Substitutions in a minibinder against a bacterial sulfurtransferase

The target is a bacterial sulfurtransferase: MASIEVGGQTIELDEEGYLIDLGSWTREIGEALAKEEDVELTDEHWNIIDFLREYYEEYQIAPAVRVLTKAVKKRLGKDKGNSKYLYSLFPYGPGKQACKYAGLPKPTGCV

The starting minibinder is: GKKESAFVERQTKRLMREFKHIKPETEFEIERYINNLTDGVTVEYFKKNGAEDMSADEYDALVERIYKKTKKVVRKELAQ

Backbone model:
Amino acid sequence: MASIEVGGQTIELDEEGYLIDLGSWTREIGEALAKEEDVELTDEHWNIIDFLREYYEEYQIAPAVRVLTKAVKKRLGKDKGNSKYLYSLFPYGPGKQACKYAGLPKPTGCV
Amino acid sequence: GKKESAFVERQTKRLMREFKHIKPETEFEIERYINNLTDGVTVEYFKKNGAEDMSADEYDALVERIYKKTKKVVRKELAQ
């Protein structure tokens, strides 16, 4: 069983580093999860993470990156709604990285 | 190009073998499956080839080409 310490609390993670208790998620936890992978979450990252959490709340599924890109384009414009921008923020896979840091389940069928 | 297409086909088939337990049935499930595999192939493509000099339009065009090829491979394999 994996875990991290956040704010004096032990937070349980699965073997891939995803949060087990999704309801316990906070921004501080999101930042800690990213830091385990040497990613510093900037305001630009948070724009995408917050959007992803809203998307999940509405549809109850995590989008694939291609779908996320199109949705971001509609709401935030072409400057942020493109693959280059998303992969620049999440180089190991915007879908799985953003879901991990957002405290959402690992996308089904994703690498 | 032909190298890009061959790479996409190889990675798509590899990922389908890895996720053989997933059996998409509806058109919605199949499309979600294809988009998820496209994510994986795209990550592998950038790991191999880099993308530092690509414009945003070039990135998007590449992802769409990967998606289209991945879709063809998946639908052919599922039809068998």
């Amino acid at each position: 069983m994996a875990s991290i310490e956040v704010g004096g609390q032990t937070i349980e993670l699965d073997e891939e580093g995803y949060l087990i208790d999704l309801g316990s998620w906070t921004r501080e936890i999101g930042e800690a999860l990213a830091k385990e992978e040497d990613v510093e979450l900037t305001d630009e990252h948070w724009n995408i993470i917050d959007f992803l959490r809203e998307y999940y709340e509405e549809y109850q599924i995590a989008p694939a990156v291609r779908v996320l890109t199109k949705a971001v384009k509609k709401r935030l414009g072409k400057d942020k709604g493109n693959s280059k921008y998303l992969y620049s923020l999440f180089p190991y896979g915007p879908g799985k990285q953003a879901c991990k840091y957002a405290g959402l389940p690992k996308p089904t069928g994703c690498v | 190009g032909k190298k890009e297409s061959a790479f996409v086909e190889r990675q798509t088939k590899r990922l389908m073998r890895e996720f053989k337990h997933i059996k998409p049935e509806t058109e919605f499930e199949i499309e979600r499956y294809i988009n998820n595999l496209t994510d994986g192939v795209t990550v592998e493509y950038f790991k191999k080839n880099g993308a530092e000099d690509m414009s945003a339009d070039e990135y998007d065009a590449l992802v769409e080409r990967i998606y289209k090829k991945t879709k063809k491979v998946v639908r052919k394999e599922l039809a068998q």

All structures and outcomes here come from a structure prediction model, and none has been measured in an experiment.

What happens when the starting binder takes D60L, V63Y and E64D, all in helix 3? Predicted binding is greatly reduced. In the parent, D60 rests against target N82 and hydrogen bonds to S83, V63 grazes S83, and E64 forms a salt bridge with target R66. The variant cannot be placed reliably on the target. Leucine cannot make aspartate's hydrogen bonds, tyrosine adds bulk, and a shorter acid may not reach R66, but their effects cannot be separated here.

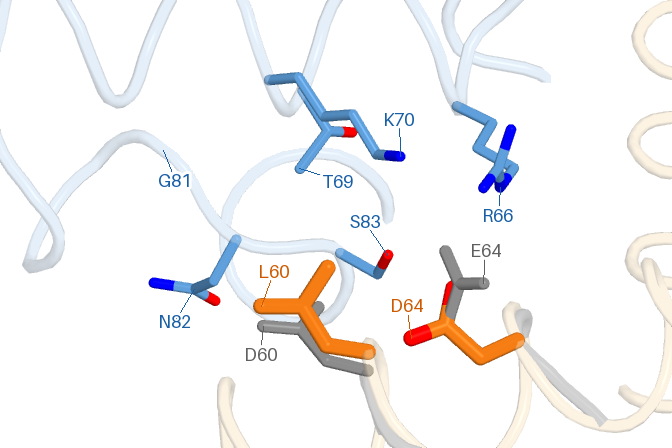
D60L and E64D overlaid on the parent's pose, with old side chains in gray, new ones in orange, and target residues including R66, N82 and S83 in blue. Each close-up shows one of several predicted models, with close polar atoms joined by dashes; the text counts only contacts that most of the models share.

How does D60A fare on its own? It is disfavored by the calculation. Alanine removes the carboxylate that hydrogen bonds to the backbone and side chain of target S83, and the binding mode becomes uncertain. These bonds probably help anchor helix 3.

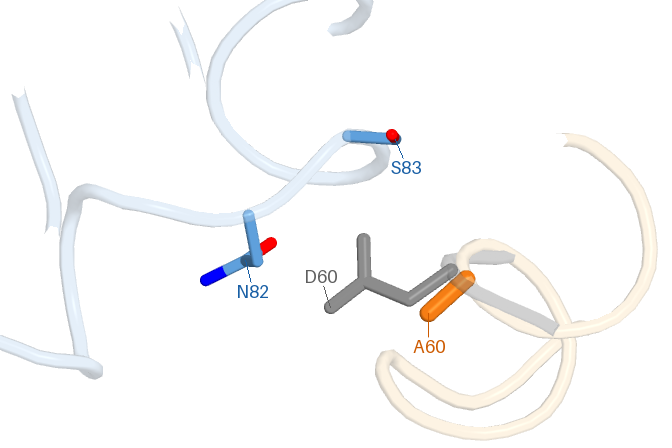
D60A beside target N82 and S83.

What about A56L, E64Y and Y67M together in helix 3? This variant is expected to be a much weaker binder. The parent sets A56 against target N82 and meets target R66 with both the charge of E64 and the ring of Y67. The variant has no dependable docked position. Removing both of these partners of R66 is a plausible cause, though the larger residue at 56 may contribute.

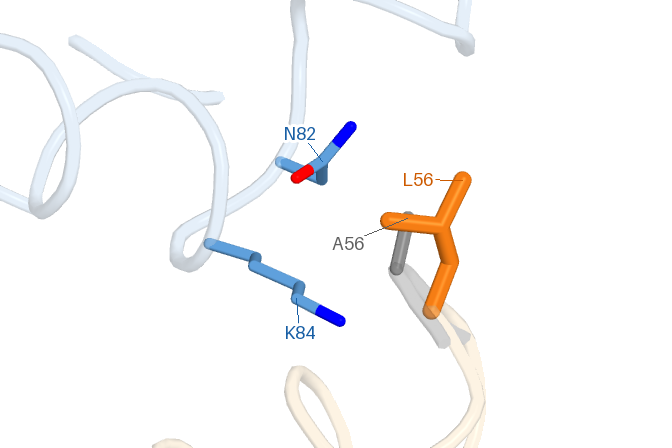
A56L with target N82 and K84.

What does D39E, in helix 2, do? It is expected to enhance affinity, and the variant becomes the parent. D39 lies against target A64 and V65 and hydrogen bonds to the V65 backbone. E39, one methylene longer, packs against V65, G93, P94 and G95 and hydrogen bonds to the backbone of G95 and K96. The extra reach seems to bring the carboxylate to the start of a target helix, where free backbone NH groups suit a negative charge. Elsewhere, binder F28 gains contact with target I61, binder R32 bonds to the backbone of target A62, and binder Y33 meets target G109.

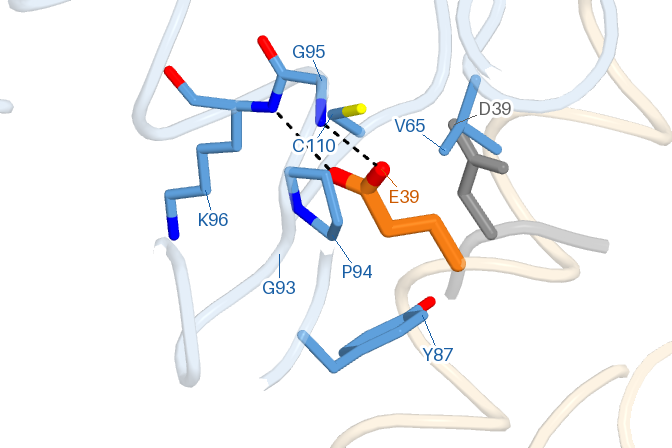
D39E among target V65, G93, P94, G95 and K96.

And if the same position takes E39S? The variant is predicted to bind more weakly, and its placement is uncertain. Serine can hydrogen bond, but it is uncharged and probably too short to reach the backbone of target G95 and K96. E39 stays.

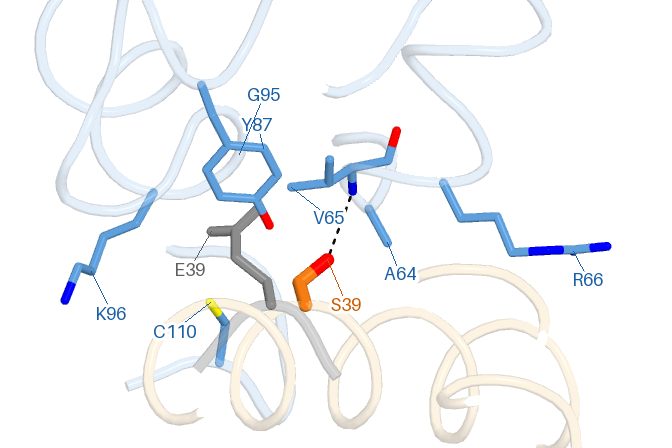
E39S with nearby target residues, including V65, G95 and K96.

How does the charge reversal E64R in helix 3 affect the design? Predicted binding is reduced. The salt bridge to target R66 disappears, R64 finds no lasting partner, and binder Y33 loses its contact with target G109. An arginine facing another arginine likely turns attraction into repulsion.

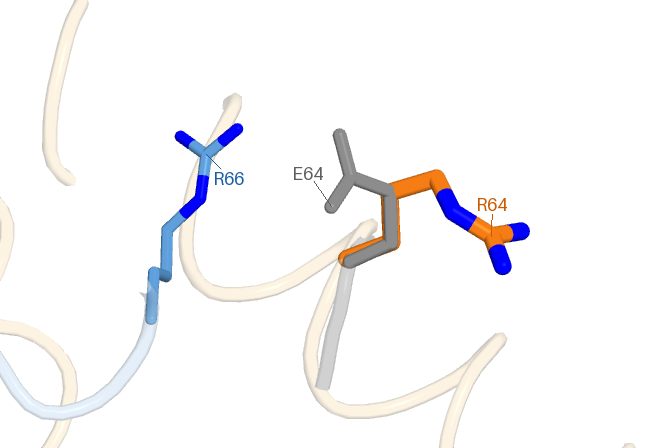
E64R and target R66.

What comes of S55W, in the loop before helix 3? The calculation disfavors it. Serine only brushes target K84, and tryptophan does no more despite its size. The contacts do not explain the decline.

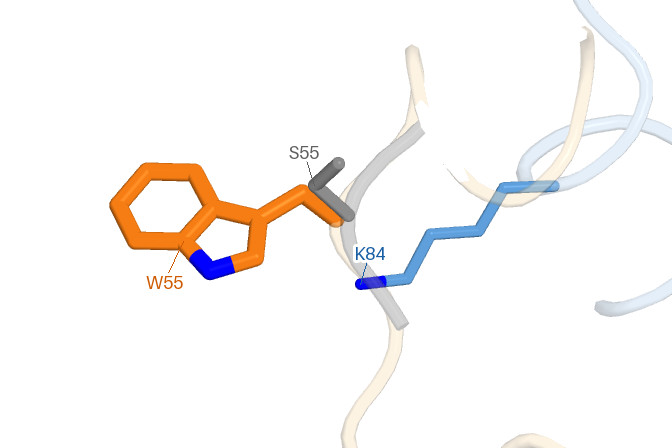
S55W near target K84.

Where does D60T rank? It is expected to be a weaker binder than the parent. As with alanine, no reliable complex emerges. Threonine's hydroxyl apparently cannot stand in for the carboxylate at target N82 and S83, and its branched side chain is also less suited to a helix.

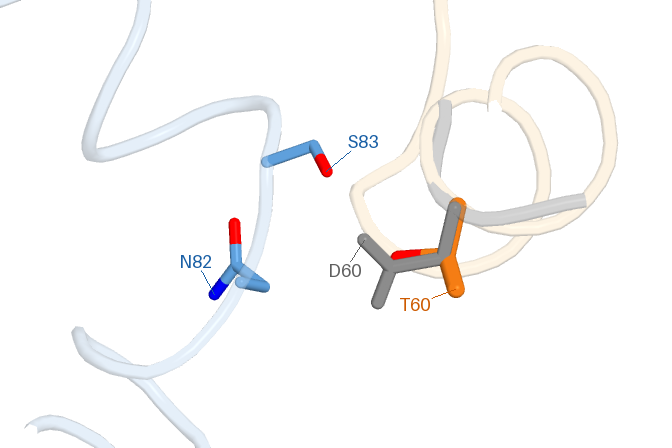
D60T alongside target N82 and S83.

What is the effect of F19N, in the loop after helix 1? Predicted binding is improved, and N19 joins E39 in the parent. Phenylalanine lies against C110 and V111 at the target's C-terminus, whereas asparagine keeps only the V111 contact. The contacts alone do not account for the gain. A small polar residue may simply suit this loop better than a large hydrophobic ring.

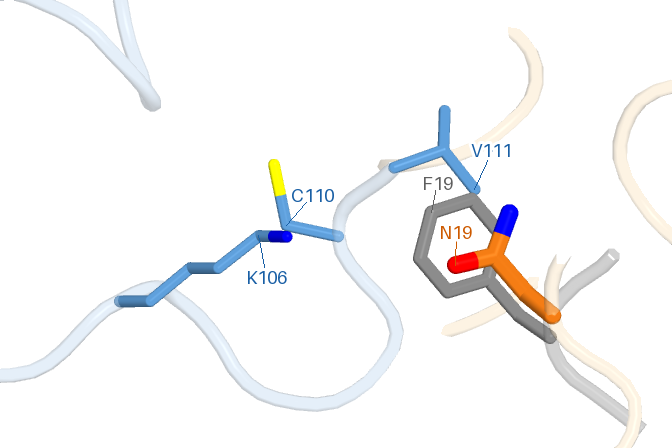
F19N with target K106, C110 and V111.

How do N35E and F46R in helix 2 fare together with Y59F in helix 3? The variant is predicted to bind more tightly, and all three are carried forward. N35 touches target A64 and R66, while E35 keeps the A64 contact and forms a salt bridge with R66. F46 has no persistent contact in this parent, but R46 lies against target Y87 and hydrogen bonds to its backbone. F59 covers target S83, K84 and Y87 just as tyrosine does. In addition, binder V43 meets Y87, and the backbone of binder E52 bonds to K84. The new polar contacts are plausible contributors, but this variant cannot divide the credit.

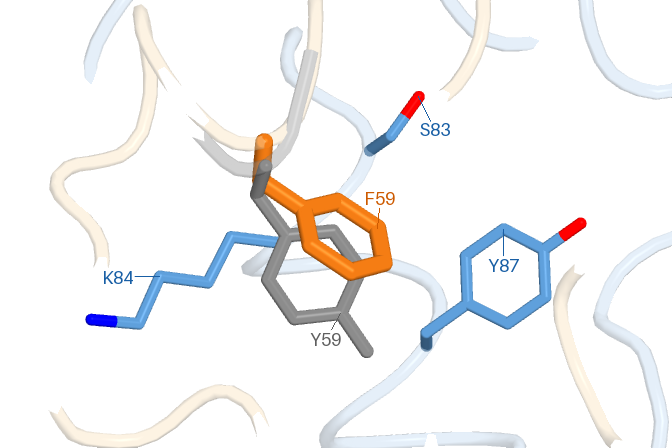
Y59F against target S83, K84 and Y87.

What follows from A56E, near the start of helix 3? It is favored by the calculation and enters the parent. Alanine touches target N82, while glutamate reaches both N82 and K84, although it also comes close to the like charge of target D79. The added packing and the nearby positive charges of target K78 and K84 may outweigh that repulsion. Glutamate also tends to stabilize the first turn of a helix.

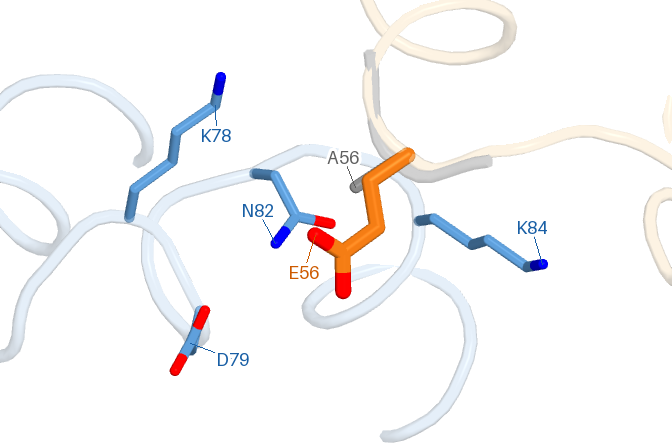
A56E among target K78, D79, N82 and K84.

What if that position then takes E56H? The substitution is expected to reduce affinity, so E56 stays. Histidine packs against target D79, N82 and K84, hydrogen bonds to N82 and removes the pairing of like charges, so the contacts do not explain the result. Since glutamate outranks both alanine and histidine, negative charge may matter more here than additional contact.

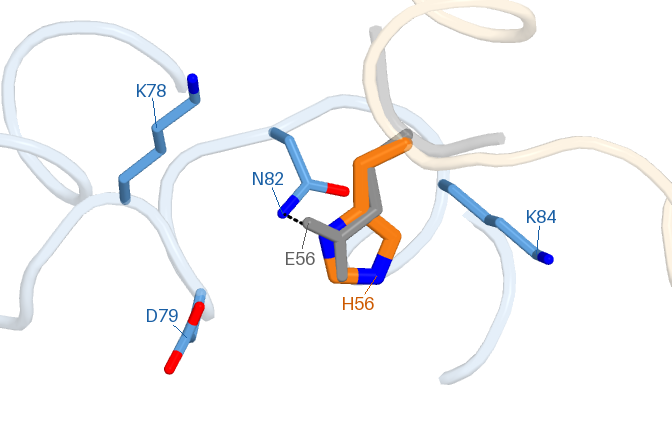
E56H with target K78, D79, N82 and K84.

How does N36V in helix 2 compare with the parent? It is predicted to bind more weakly. Valine still sits against target G109 and C110, but it cannot make asparagine's hydrogen bond to the backbone of target T108. That bond probably helps hold the target's C-terminal tail in a way that packing alone does not.

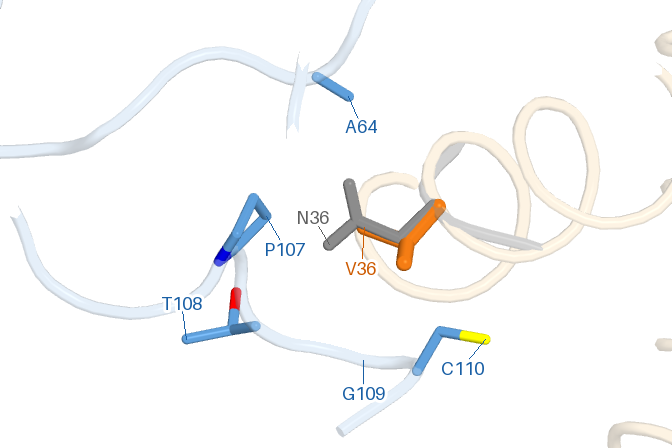
N36V beside target A64 and the stretch from P107 to C110.

What about the neighboring substitution, L37M? Predicted binding is reduced. Leucine has no consistent contact with the target, while methionine reaches target V111, so the result does not follow from the contacts. Leucine may be more useful in supporting the binder's own fold.

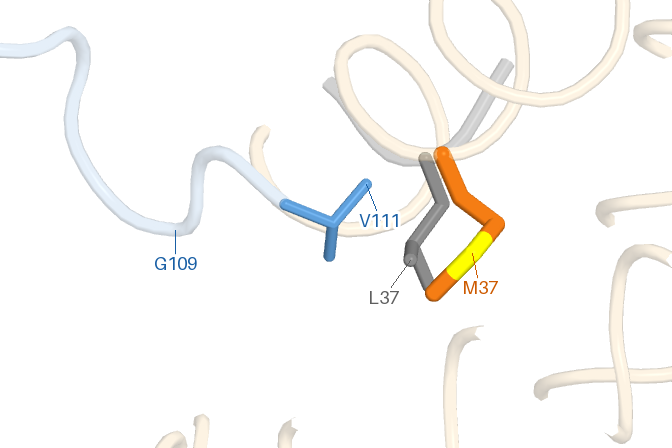
L37M near target G109 and V111.

What does E52I do in the loop between helices 2 and 3? This variant is disfavored by the calculation. In the current parent E52 only skims target K84, and isoleucine makes no sustained contact. So small a change is a thin explanation, though losing an acid near a lysine or placing a hydrophobic group in a loop could carry a cost.

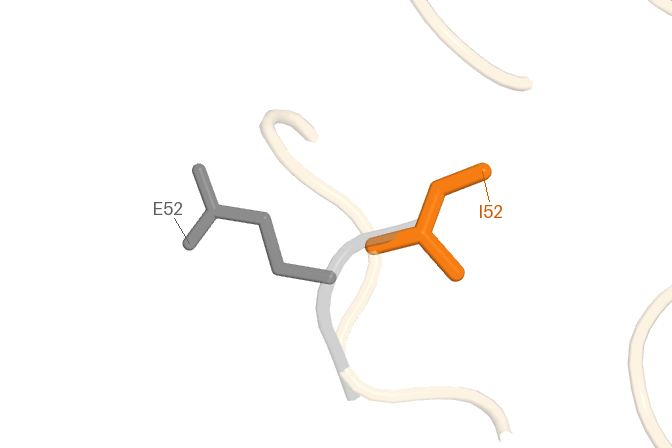
E52I, with no target residue close enough to be drawn.

What happens with R46F, which restores the starting residue in helix 2? It is expected to reduce affinity sharply. Arginine lies against target Y87, and phenylalanine fails to keep hold of the target. Because position 46 changes alone here, the result shows that R46 matters in this parent and suggests that it contributed to the earlier gain with N35E and Y59F. Its long, flexible side chain may reach Y87 where a rigid ring does so less reliably.

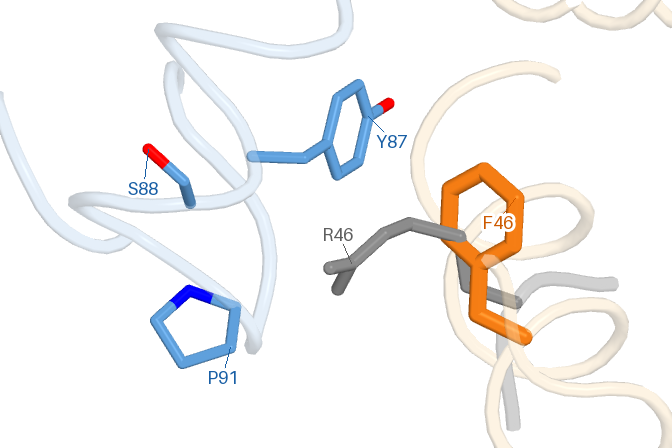
R46F with target Y87, S88 and P91.

How does the design respond to Y67Q in helix 3? The variant is predicted to bind far more weakly. Y67 packs against target R66, and with glutamine the model no longer settles on a trustworthy complex. An aromatic ring offers arginine a broad, electron-rich face, which glutamine probably cannot replace.

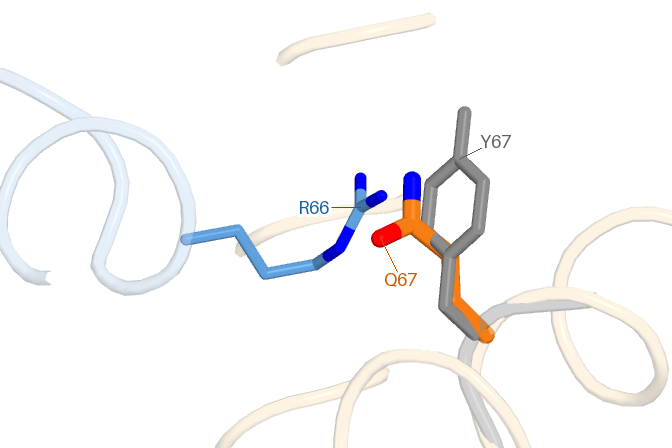
Y67Q overlaid on the parent's pose, beside target R66.

Which design ranks best overall? It is the one carrying F19N, N35E, D39E, F46R, A56E and Y59F. It is expected to be a much stronger binder than the starting design, and its interface is predicted with confidence.

Its sequence is: GKKESAFVERQTKRLMRENKHIKPETEFEIERYIENLTEGVTVEYRKKNGAEDMSEDEFDALVERIYKKTKKVVRKELAQ

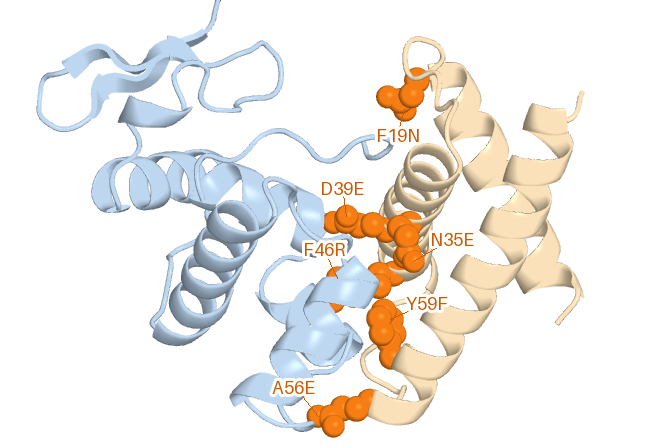
The final complex, with the target in pale blue, the binder in pale orange and the side chains that differ from the start as orange spheres.

What, then, does this target want from a binder? Along helix 2, the predictions favor polar side chains of the right reach: glutamate at 39 for the backbone of target G95 and K96, asparagine at 36 for the backbone of target T108, and arginine at 46 against target Y87. Around target R66 they favor glutamate at 64 and tyrosine at 67. Binder E35 also pairs with R66, and binder F59 covers target S83, K84 and Y87, though neither substitution is tested alone.

Near target N82, S83 and K84, the calculation prefers acids on helix 3, with aspartate at 60 for hydrogen bonding and glutamate at 56. Beside target V111, it prefers asparagine to phenylalanine at binder position 19.

The predictions argue most strongly against giving up the binder's R46 or Y67. They also disfavor a positive charge at 64, a shorter side chain at 39, the loss of hydrogen bonding at 36 or 60, and bulky hydrophobic residues at loop positions 52 and 55. Extra contact is not enough by itself, since binder H56 and M37 both touch more of the target and both reduce predicted binding.